The target is adenosylcobinamide kinase from Eubacteriales.

Target sequence: MGRLTLVTGGARSGKSTFAEKLVASFGDNICYIATSIPFDEGMIDRIKKHKEQRPSDWDTLEAYEDIHLHIAKRTGNYDAYILDCITLLVTNLMFKDMPDYDTLDFDGIEGIERMIAEQIDLMVQAMRLADDNVVLVTNEVGLGIVPENKIARVYRDIAGRVNQQLGNLCDDVYLVVCGQAMHIKKGEVIG

Starting binder sequence: DEYEEDIKKAEELIQDPDISEENKELAKEAKRGFQVLAIISYFDPEIKEEYAEIAYEYVDYIKNN

Folding the sequences together gives this model.
Amino acid sequence: MGRLTLVTGGARSGKSTFAEKLVASFGDNICYIATSIPFDEGMIDRIKKHKEQRPSDWDTLEAYEDIHLHIAKRTGNYDAYILDCITLLVTNLMFKDMPDYDTLDFDGIEGIERMIAEQIDLMVQAMRLADDNVVLVTNEVGLGIVPENKIARVYRDIAGRVNQQLGNLCDDVYLVVCGQAMHIKKGEVIG
Amino acid sequence: DEYEEDIKKAEELIQDPDISEENKELAKEAKRGFQVLAIISYFDPEIKEEYAEIAYEYVDYIKNN
């Protein structure tokens, strides 16, 4: 049965390096889910040509929403997926309909958070149905200073609850600190 | 705060009565890009440089077209 793993850590913790090693341990046929900003494809191609740092063998899926639909189309095609990172997925969803965070009230922000939580639930459901191995990379947001910027504070609160949601849904959770991975949730081996 | 001026300038482009509908949509995407950059500057500064290049290239495209 496929394993869902969450890898979290702070900036420059080594979480991406660890996640890449972990996902590669499942096999050679890996799909990288890039949660990039949805810019024009011509501009994206120019940037990717300049910035290619991924292992060259991996396929790339570019998605910023409705990841469950993309997974459903690809069931059984890969040994594993890696999504790096949940930070960009959450931020892209926060700005999907271009809301004005300066004027949104509490109910408006809650509505956006509910939409994001639903996207996360659908994504995990699709990954479970595909029965594939998946590694999700996120940022730890609770151990740093509270941002001055209001939008960053809204992100921090939403991302913190998304990380809890993912921690509950995934089989394994790793915290990466100083380049070292701590296995903080160990999923049951299902026989 | 770091991208506050960039966000403001993108909003001015969106509100420009002479802007084409195509460039208005690109300006909205640029504004979103700078708002995302403001978030990731706090939490994932390593990807900040990559995304800043994309956002500024959108602004440059609008200026030249």
């Amino acid at each position: 049965m496929g394993r869902l793993t969450l890898v979290t850590g702070g900036a420059r913790s080594g979480k991406s390096t660890f996640a890449e090693k972990l996902v590669a341990s499942f096999g050679d046929n890996i799909c990288y889910i890039a949660t990039s900003i949805p810019f024009d494809e011509g501009m994206i191609d120019r940037i990717k040509k300049h910035k290619e740092q991924r292992p060259s063998d991996w396929d790339t899926l570019e998605a910023y929403e409705d990841i469950h639909l993309h997974i459903a189309k690809r069931t059984g095609n890969y040994d594993a997926y890696i999504l790096d990172c949940i930070t960009l997925l959450v931020t892209n969803l926060m700005f999907k309909d271009m809301p004005d965070y300066d004027t949104l009230d509490f109910d408006g922000i809650e509505g956006i958070e509910r939409m994001i939580a639903e996207q996360i639930d659908l994504m995990v459901q699709a990954m479970r149905l595909a029965d594939d191995n998946v590694v999700l990379v996120t940022n730890e947001v609770g151990l740093g200073i509270v941002p001055e910027n209001k939008i960053a504070r809204v992100y921090r609160d939403i991302a913190g609850r998304v990380n809890q949601q993912l921690g509950n849904l995934c089989d394994d959770v790793y915290l990466v600190v100083c380049g070292q991975a701590m296995h903080i949730k160990k999923g049951e081996v299902i026989g | 705060d770091e991208y506050e001026e960039d966000i403001k300038k993108a909003e001015e482009l969106i509100q420009d009565p002479d802007i084409s509908e195509e460039n208005k949509e690109l300006a909205k995407e640029a504004k979103r890009g700078f708002q995302v950059l403001a978030i990731i500057s706090y939490f994932d500064p390593e990807i900040k440089e990559e995304y800043a290049e994309i956002a500024y290239e959108y602004v440059d495209y609008i200026k030249n077209n």

All structures and changes in binding described here come from computation, not from measurement.

## Mutant 1

Y42L/Y51T/E57D/Y58R is a poorer predicted binder than the starting design, which remains the reference. In the reference, binder Y42 rests against target P147 and A152, Y51 against I37 and L88, and Y58 against F39 and M43, while E57 pairs with target R46. The mutant cannot be placed reliably, perhaps because three aromatic rings go at once.

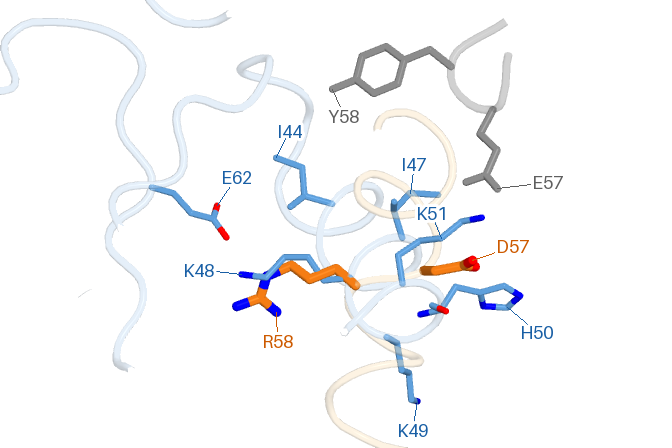
Y58R and E57D laid onto the reference pose near target I44, I47 and K51, with old side chains gray, new ones orange and target residues blue. Only one of the repeated predictions is pictured each time, with dashes for its possible hydrogen bonds; the text counts only contacts that most of the models share.

## Mutant 2

I40L/D44A/I47Y gives a better predicted binder and becomes the reference. Binder I47 touched only target L88, whereas tyrosine also reaches C85 and hydrogen-bonds to D84, suiting a site that is part greasy, part polar. Binder L40 settles against target L88, which isoleucine only grazed, and loop residue A44 gives up most of aspartate's contact with target N139. Binder E46 also gains a salt bridge to target K15. The separate contributions are unresolved.

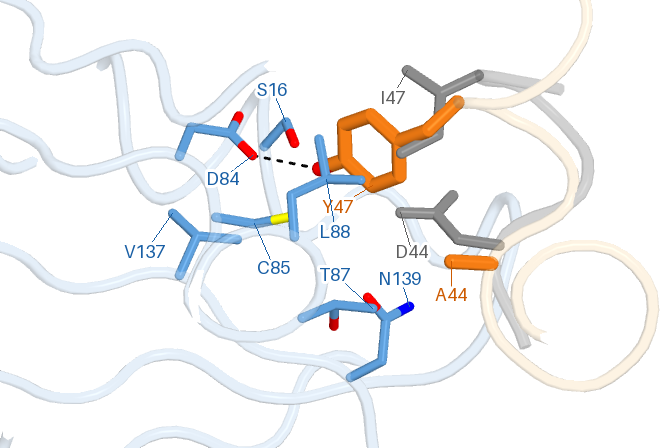
I47Y and D44A with target D84, C85, L88 and N139.

## Mutant 3

R32I/L40S/E57M/Y58M is a poorer predicted binder. Binder I32 still meets target F95 and M98 but lacks arginine's hydrogen bond to the P38 backbone, and S40 lets go of target L88. Binder M57 stays on target I47, while M58 keeps only target F39, losing M43, I47 and a hydrogen bond to the D40 backbone. These combined losses probably account for the decline.

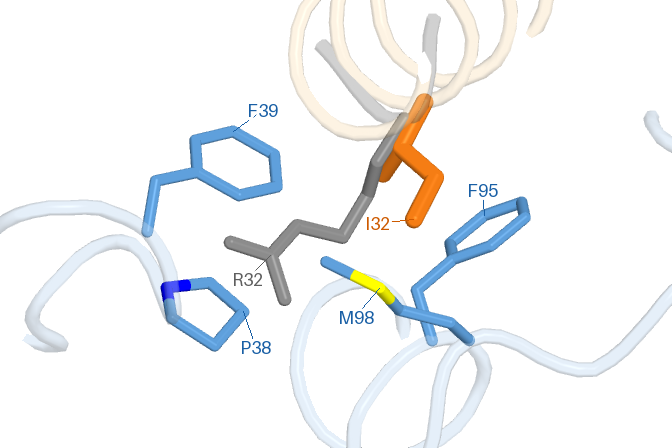
R32I beside target P38, F39, F95 and M98.

## Mutant 4

With D1E/F43R/Y58W, predicted binding is far poorer, and no dependable complex emerges. In the reference, binder F43 nestles among target V141, P147, A152, Y155 and R156. Arginine would bring charge into this largely nonpolar pocket, beside another arginine. That is a plausible cause, though the bulkier W58 and the terminal substitution are not tested separately.

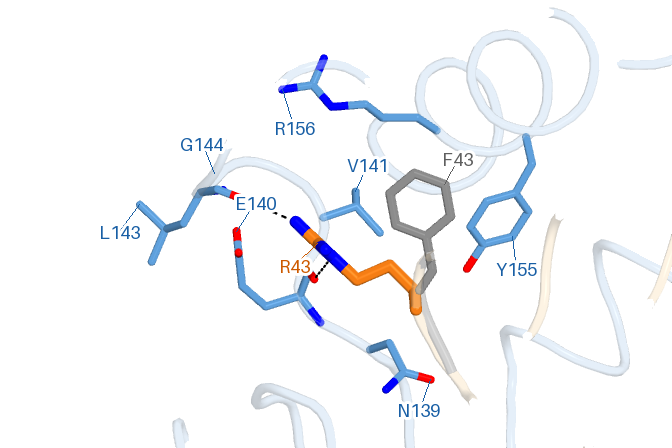
F43R near target V141, Y155 and R156.

## Mutant 5

E29R/E46S/I54L leaves predicted binding about the same, and the reference stands. Binder R29 forms a salt bridge with target D40, while S46 gives up the one to target K15. Binder L54 leaves target F39 and only brushes I37 and I44. Gains and losses may cancel, or each may matter little.

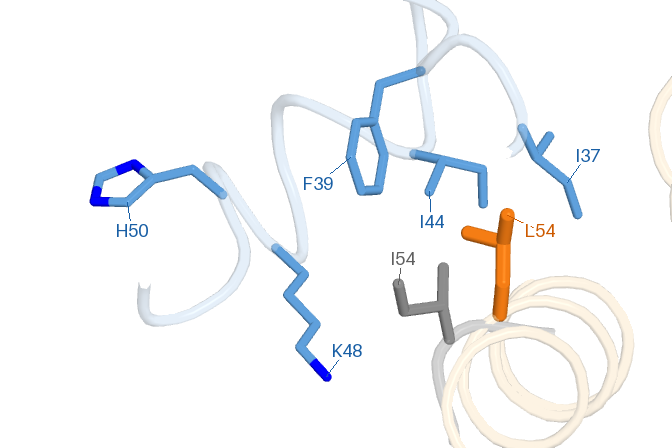
I54L near target I37, F39 and I44.

## Mutant 6

Q35I/Y42N/I54T/Y58H is a far poorer predicted binder. Its placement is too uncertain to read new contacts. In the reference, binder Q35 lies against target F95 and I151, Y42 covers P147 and A152, and I54 and Y58 share F39. Smaller, more polar residues at those last three binder positions probably cover these nonpolar surfaces less well.

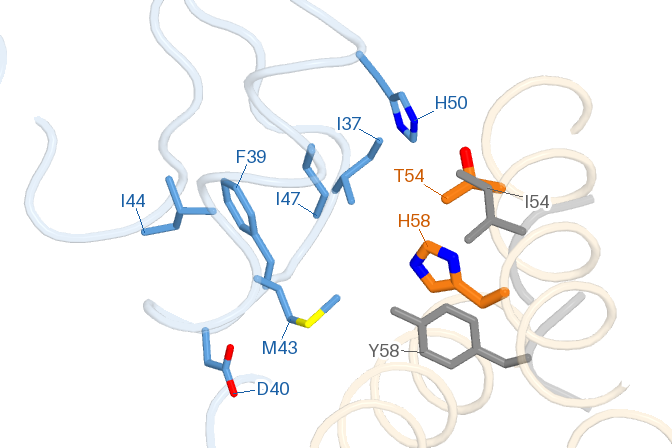
Y58H and I54T with target F39, D40, M43 and I47.

## Mutant 7

V36T/A44P/Y47K makes a poorer predicted binder. Binder V36 sat against target I37, T91 and F95, but the more polar threonine only skims the last two. Binder K47 finds no lasting partner, forfeiting tyrosine's contacts with target D84, C85 and L88. Binder P44 gains target A11 and a backbone hydrogen bond to N139, while binder F43 loses its own bond to that residue.

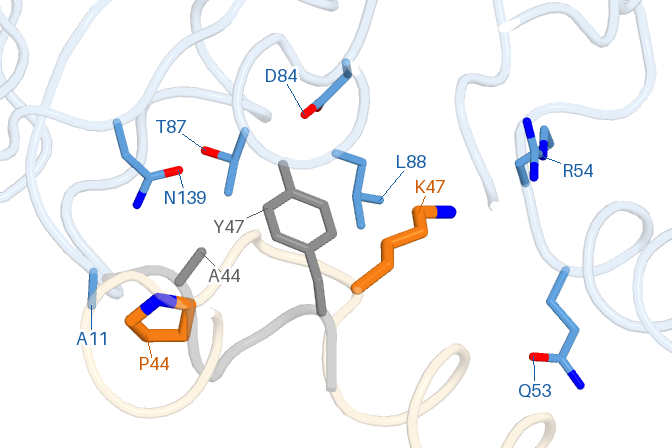
Y47K and A44P near target A11, D84, L88 and N139.

## Mutant 8

L40E alone yields a far poorer predicted binder. Leucine, on the binder's second helix, lies against target L88, and with glutamate there the complex cannot be modelled with confidence. Burying a carboxylate against a hydrocarbon side chain is costly, the likely reason for so large an effect.

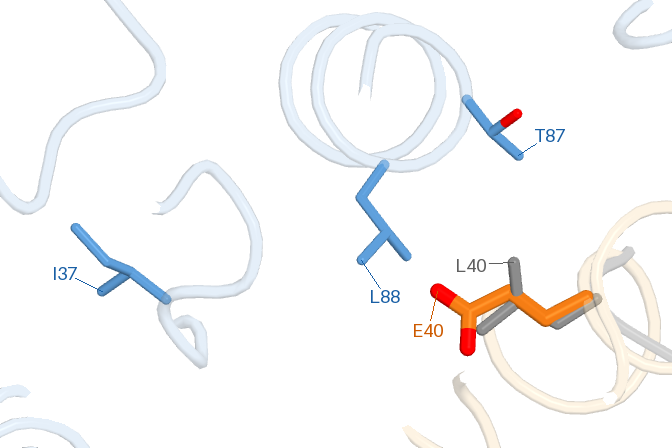
L40E beside target I37, T87 and L88.

## Mutant 9

R32A/E46A/E53T/E57Q is about as good a predicted binder as the reference, which is kept. Binder A32 still touches target F95 and M98, without the hydrogen bond to P38. Binder A46 loses the salt bridge to target K15, Q57 drifts off target I47, and position 53 has no regular partner either way. These charged side chains appear dispensable.

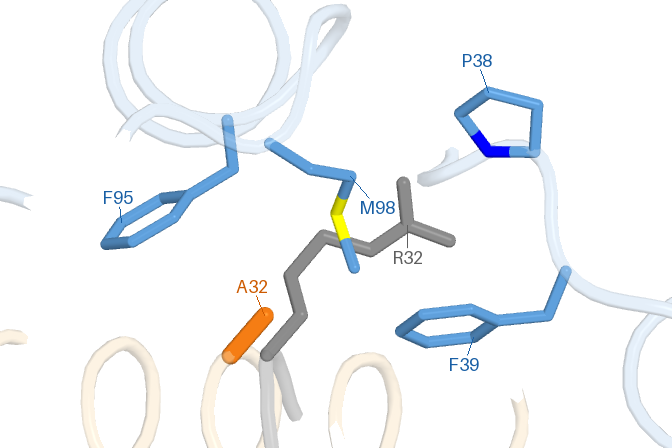
R32A with target P38, F95 and M98.

## Mutant 10

Y51H is a better predicted binder and takes over as the reference. On the binder's third helix, tyrosine lay against target S36 and I37. Histidine keeps both, adds F39 and hydrogen-bonds to the I37 backbone. The compact ring, with its polar nitrogens, seems to fit this target loop more closely.

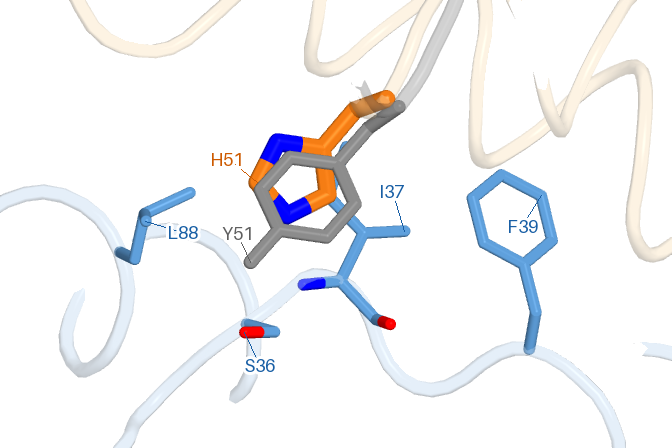
Y51H with target S36, I37 and F39.

## Mutant 11

Predicted binding is poorer with I39V. Binder I39, on the second helix, spans target T91, I151 and Y155, whereas valine, one carbon shorter, no longer reaches I151. Binder R32 and V36 also lose contacts, suggesting that the full isoleucine helps seat this helix.

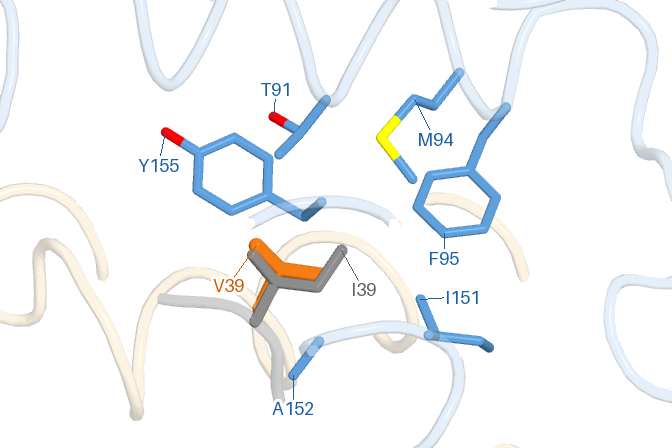
I39V among target T91, I151 and Y155.

## Mutant 12

D1E/Q35R/E50D/I54L is a poorer predicted binder. Binder E1 remains near the like-charged target E148, and R35 retains glutamine's contacts with target F95 and I151. Binder D50 falls away from target K51 and L54 from F39, while binder H51 loses its hydrogen bond. I54L also appears in the neutral mutant 5, so it cannot be singled out.

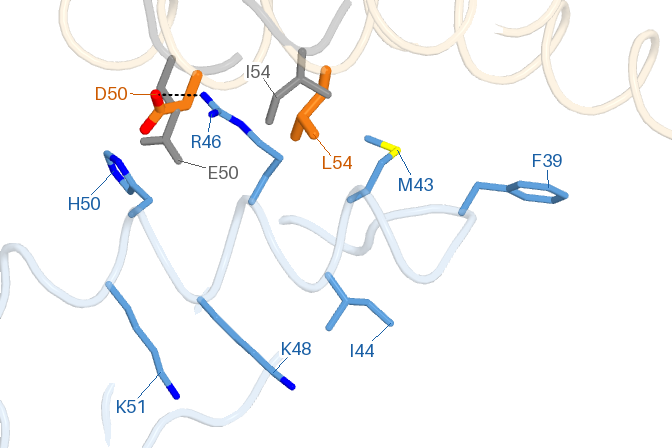
I54L and E50D near target F39, I44 and K51.

## Mutant 13

A38Y results in a poorer predicted binder. Binder A38 has no persistent partner, and tyrosine reaches target N149. However, binder V36 loses target F95, Y42 loses A152 and Y47 loses L88. The added bulk may shift the binder, trading several nonpolar contacts for a peripheral one.

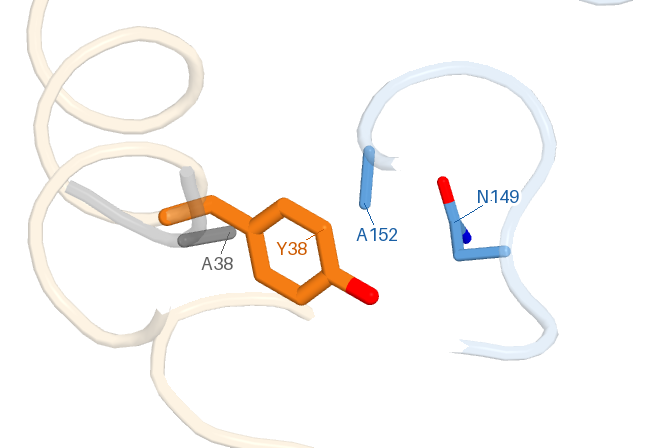
A38Y near target N149 and A152.

## Mutant 14

V36A is a poorer predicted binder. Alanine keeps target I37 but falls short of T91 and F95, both of which valine touched. A lone methyl group probably leaves this part of the interface underfilled.

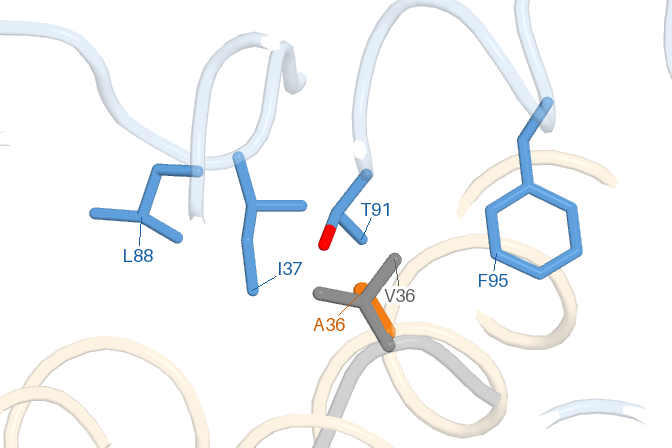
V36A with target I37, T91 and F95.

## Mutant 15

E29Q makes essentially no difference to predicted binding and is not kept. Binder E29 hardly meets the target loop from P38 to D40, whereas glutamine hydrogen-bonds to the D40 backbone. A bond at this edge of the interface seems to be worth little.

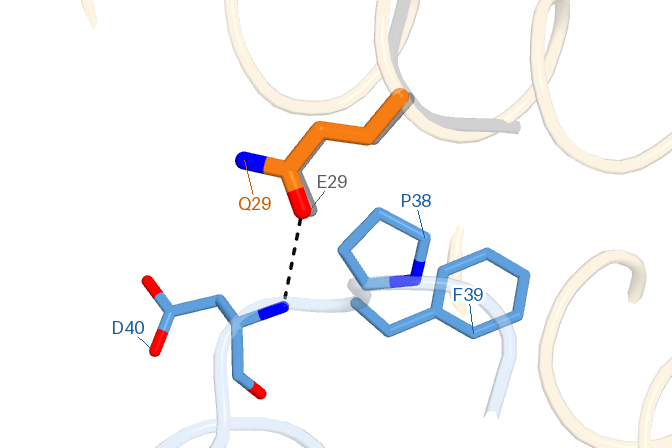
E29Q beside target P38, F39 and D40.

## Mutant 16

D1S/Q35L/V36I/E57A is a better predicted binder and becomes the reference. Binder I36 keeps valine's contacts with target I37, T91 and F95 and adds N92, consistent with a site that rewards nonpolar bulk. Binder L35 rests on target F95 but loses I151, A57 sits against target I47, and S1 removes a negative charge near target E148. Binder R32 and H51 lose their hydrogen bonds to the target backbone. No single substitution can be credited.

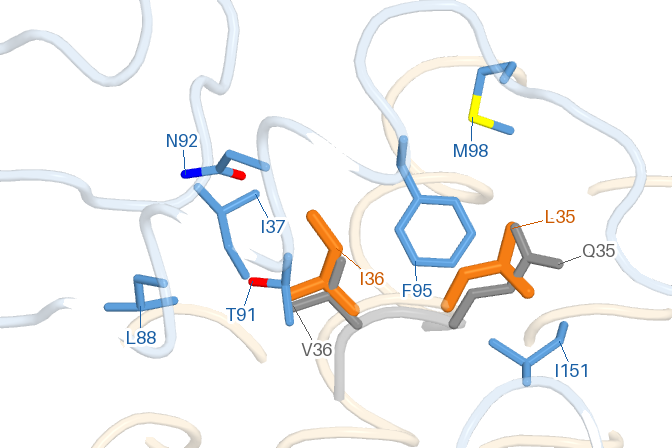
V36I and Q35L with target I37, T91, N92 and F95.

## What the target wants

Mutant 16 is the best design overall, combining its substitutions with I40L/D44A/I47Y and Y51H. It is a far better predicted binder than the start, and its interface is modelled with confidence.

Final binder sequence: SEYEEDIKKAEELIQDPDISEENKELAKEAKRGFLILAILSYFAPEYKEEHAEIAYAYVDYIKNN

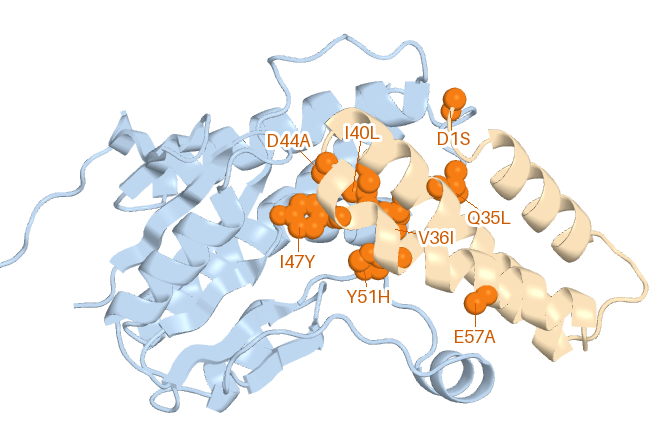
The final complex, with the target pale blue, the binder pale orange and side chains that differ from the start as orange spheres.

The predictions favor a well-filled nonpolar face on the binder's second helix: isoleucine at 36 and 39 against target T91 and F95, leucine at 40 against L88, and aromatic rings at 42 and 43 around P147 and A152. Single substitutions support the roles of 36, 39 and 40, while the case for the rings rests on contacts and combined changes.

On the third helix, the predictions favor rings with a polar group: tyrosine at 47 by target D84 and L88, histidine at 51 by I37 and F39, and tyrosine at 58 over F39, M43 and I47. Of these, only the histidine is tested alone.

They disfavor negative charge at binder position 40, probably positive charge at 43, smaller side chains at 36 and 39, and a bulky ring at 38. Salt bridges and hydrogen bonds from binder positions 29, 32 and 46 appear to count for less than close nonpolar fit.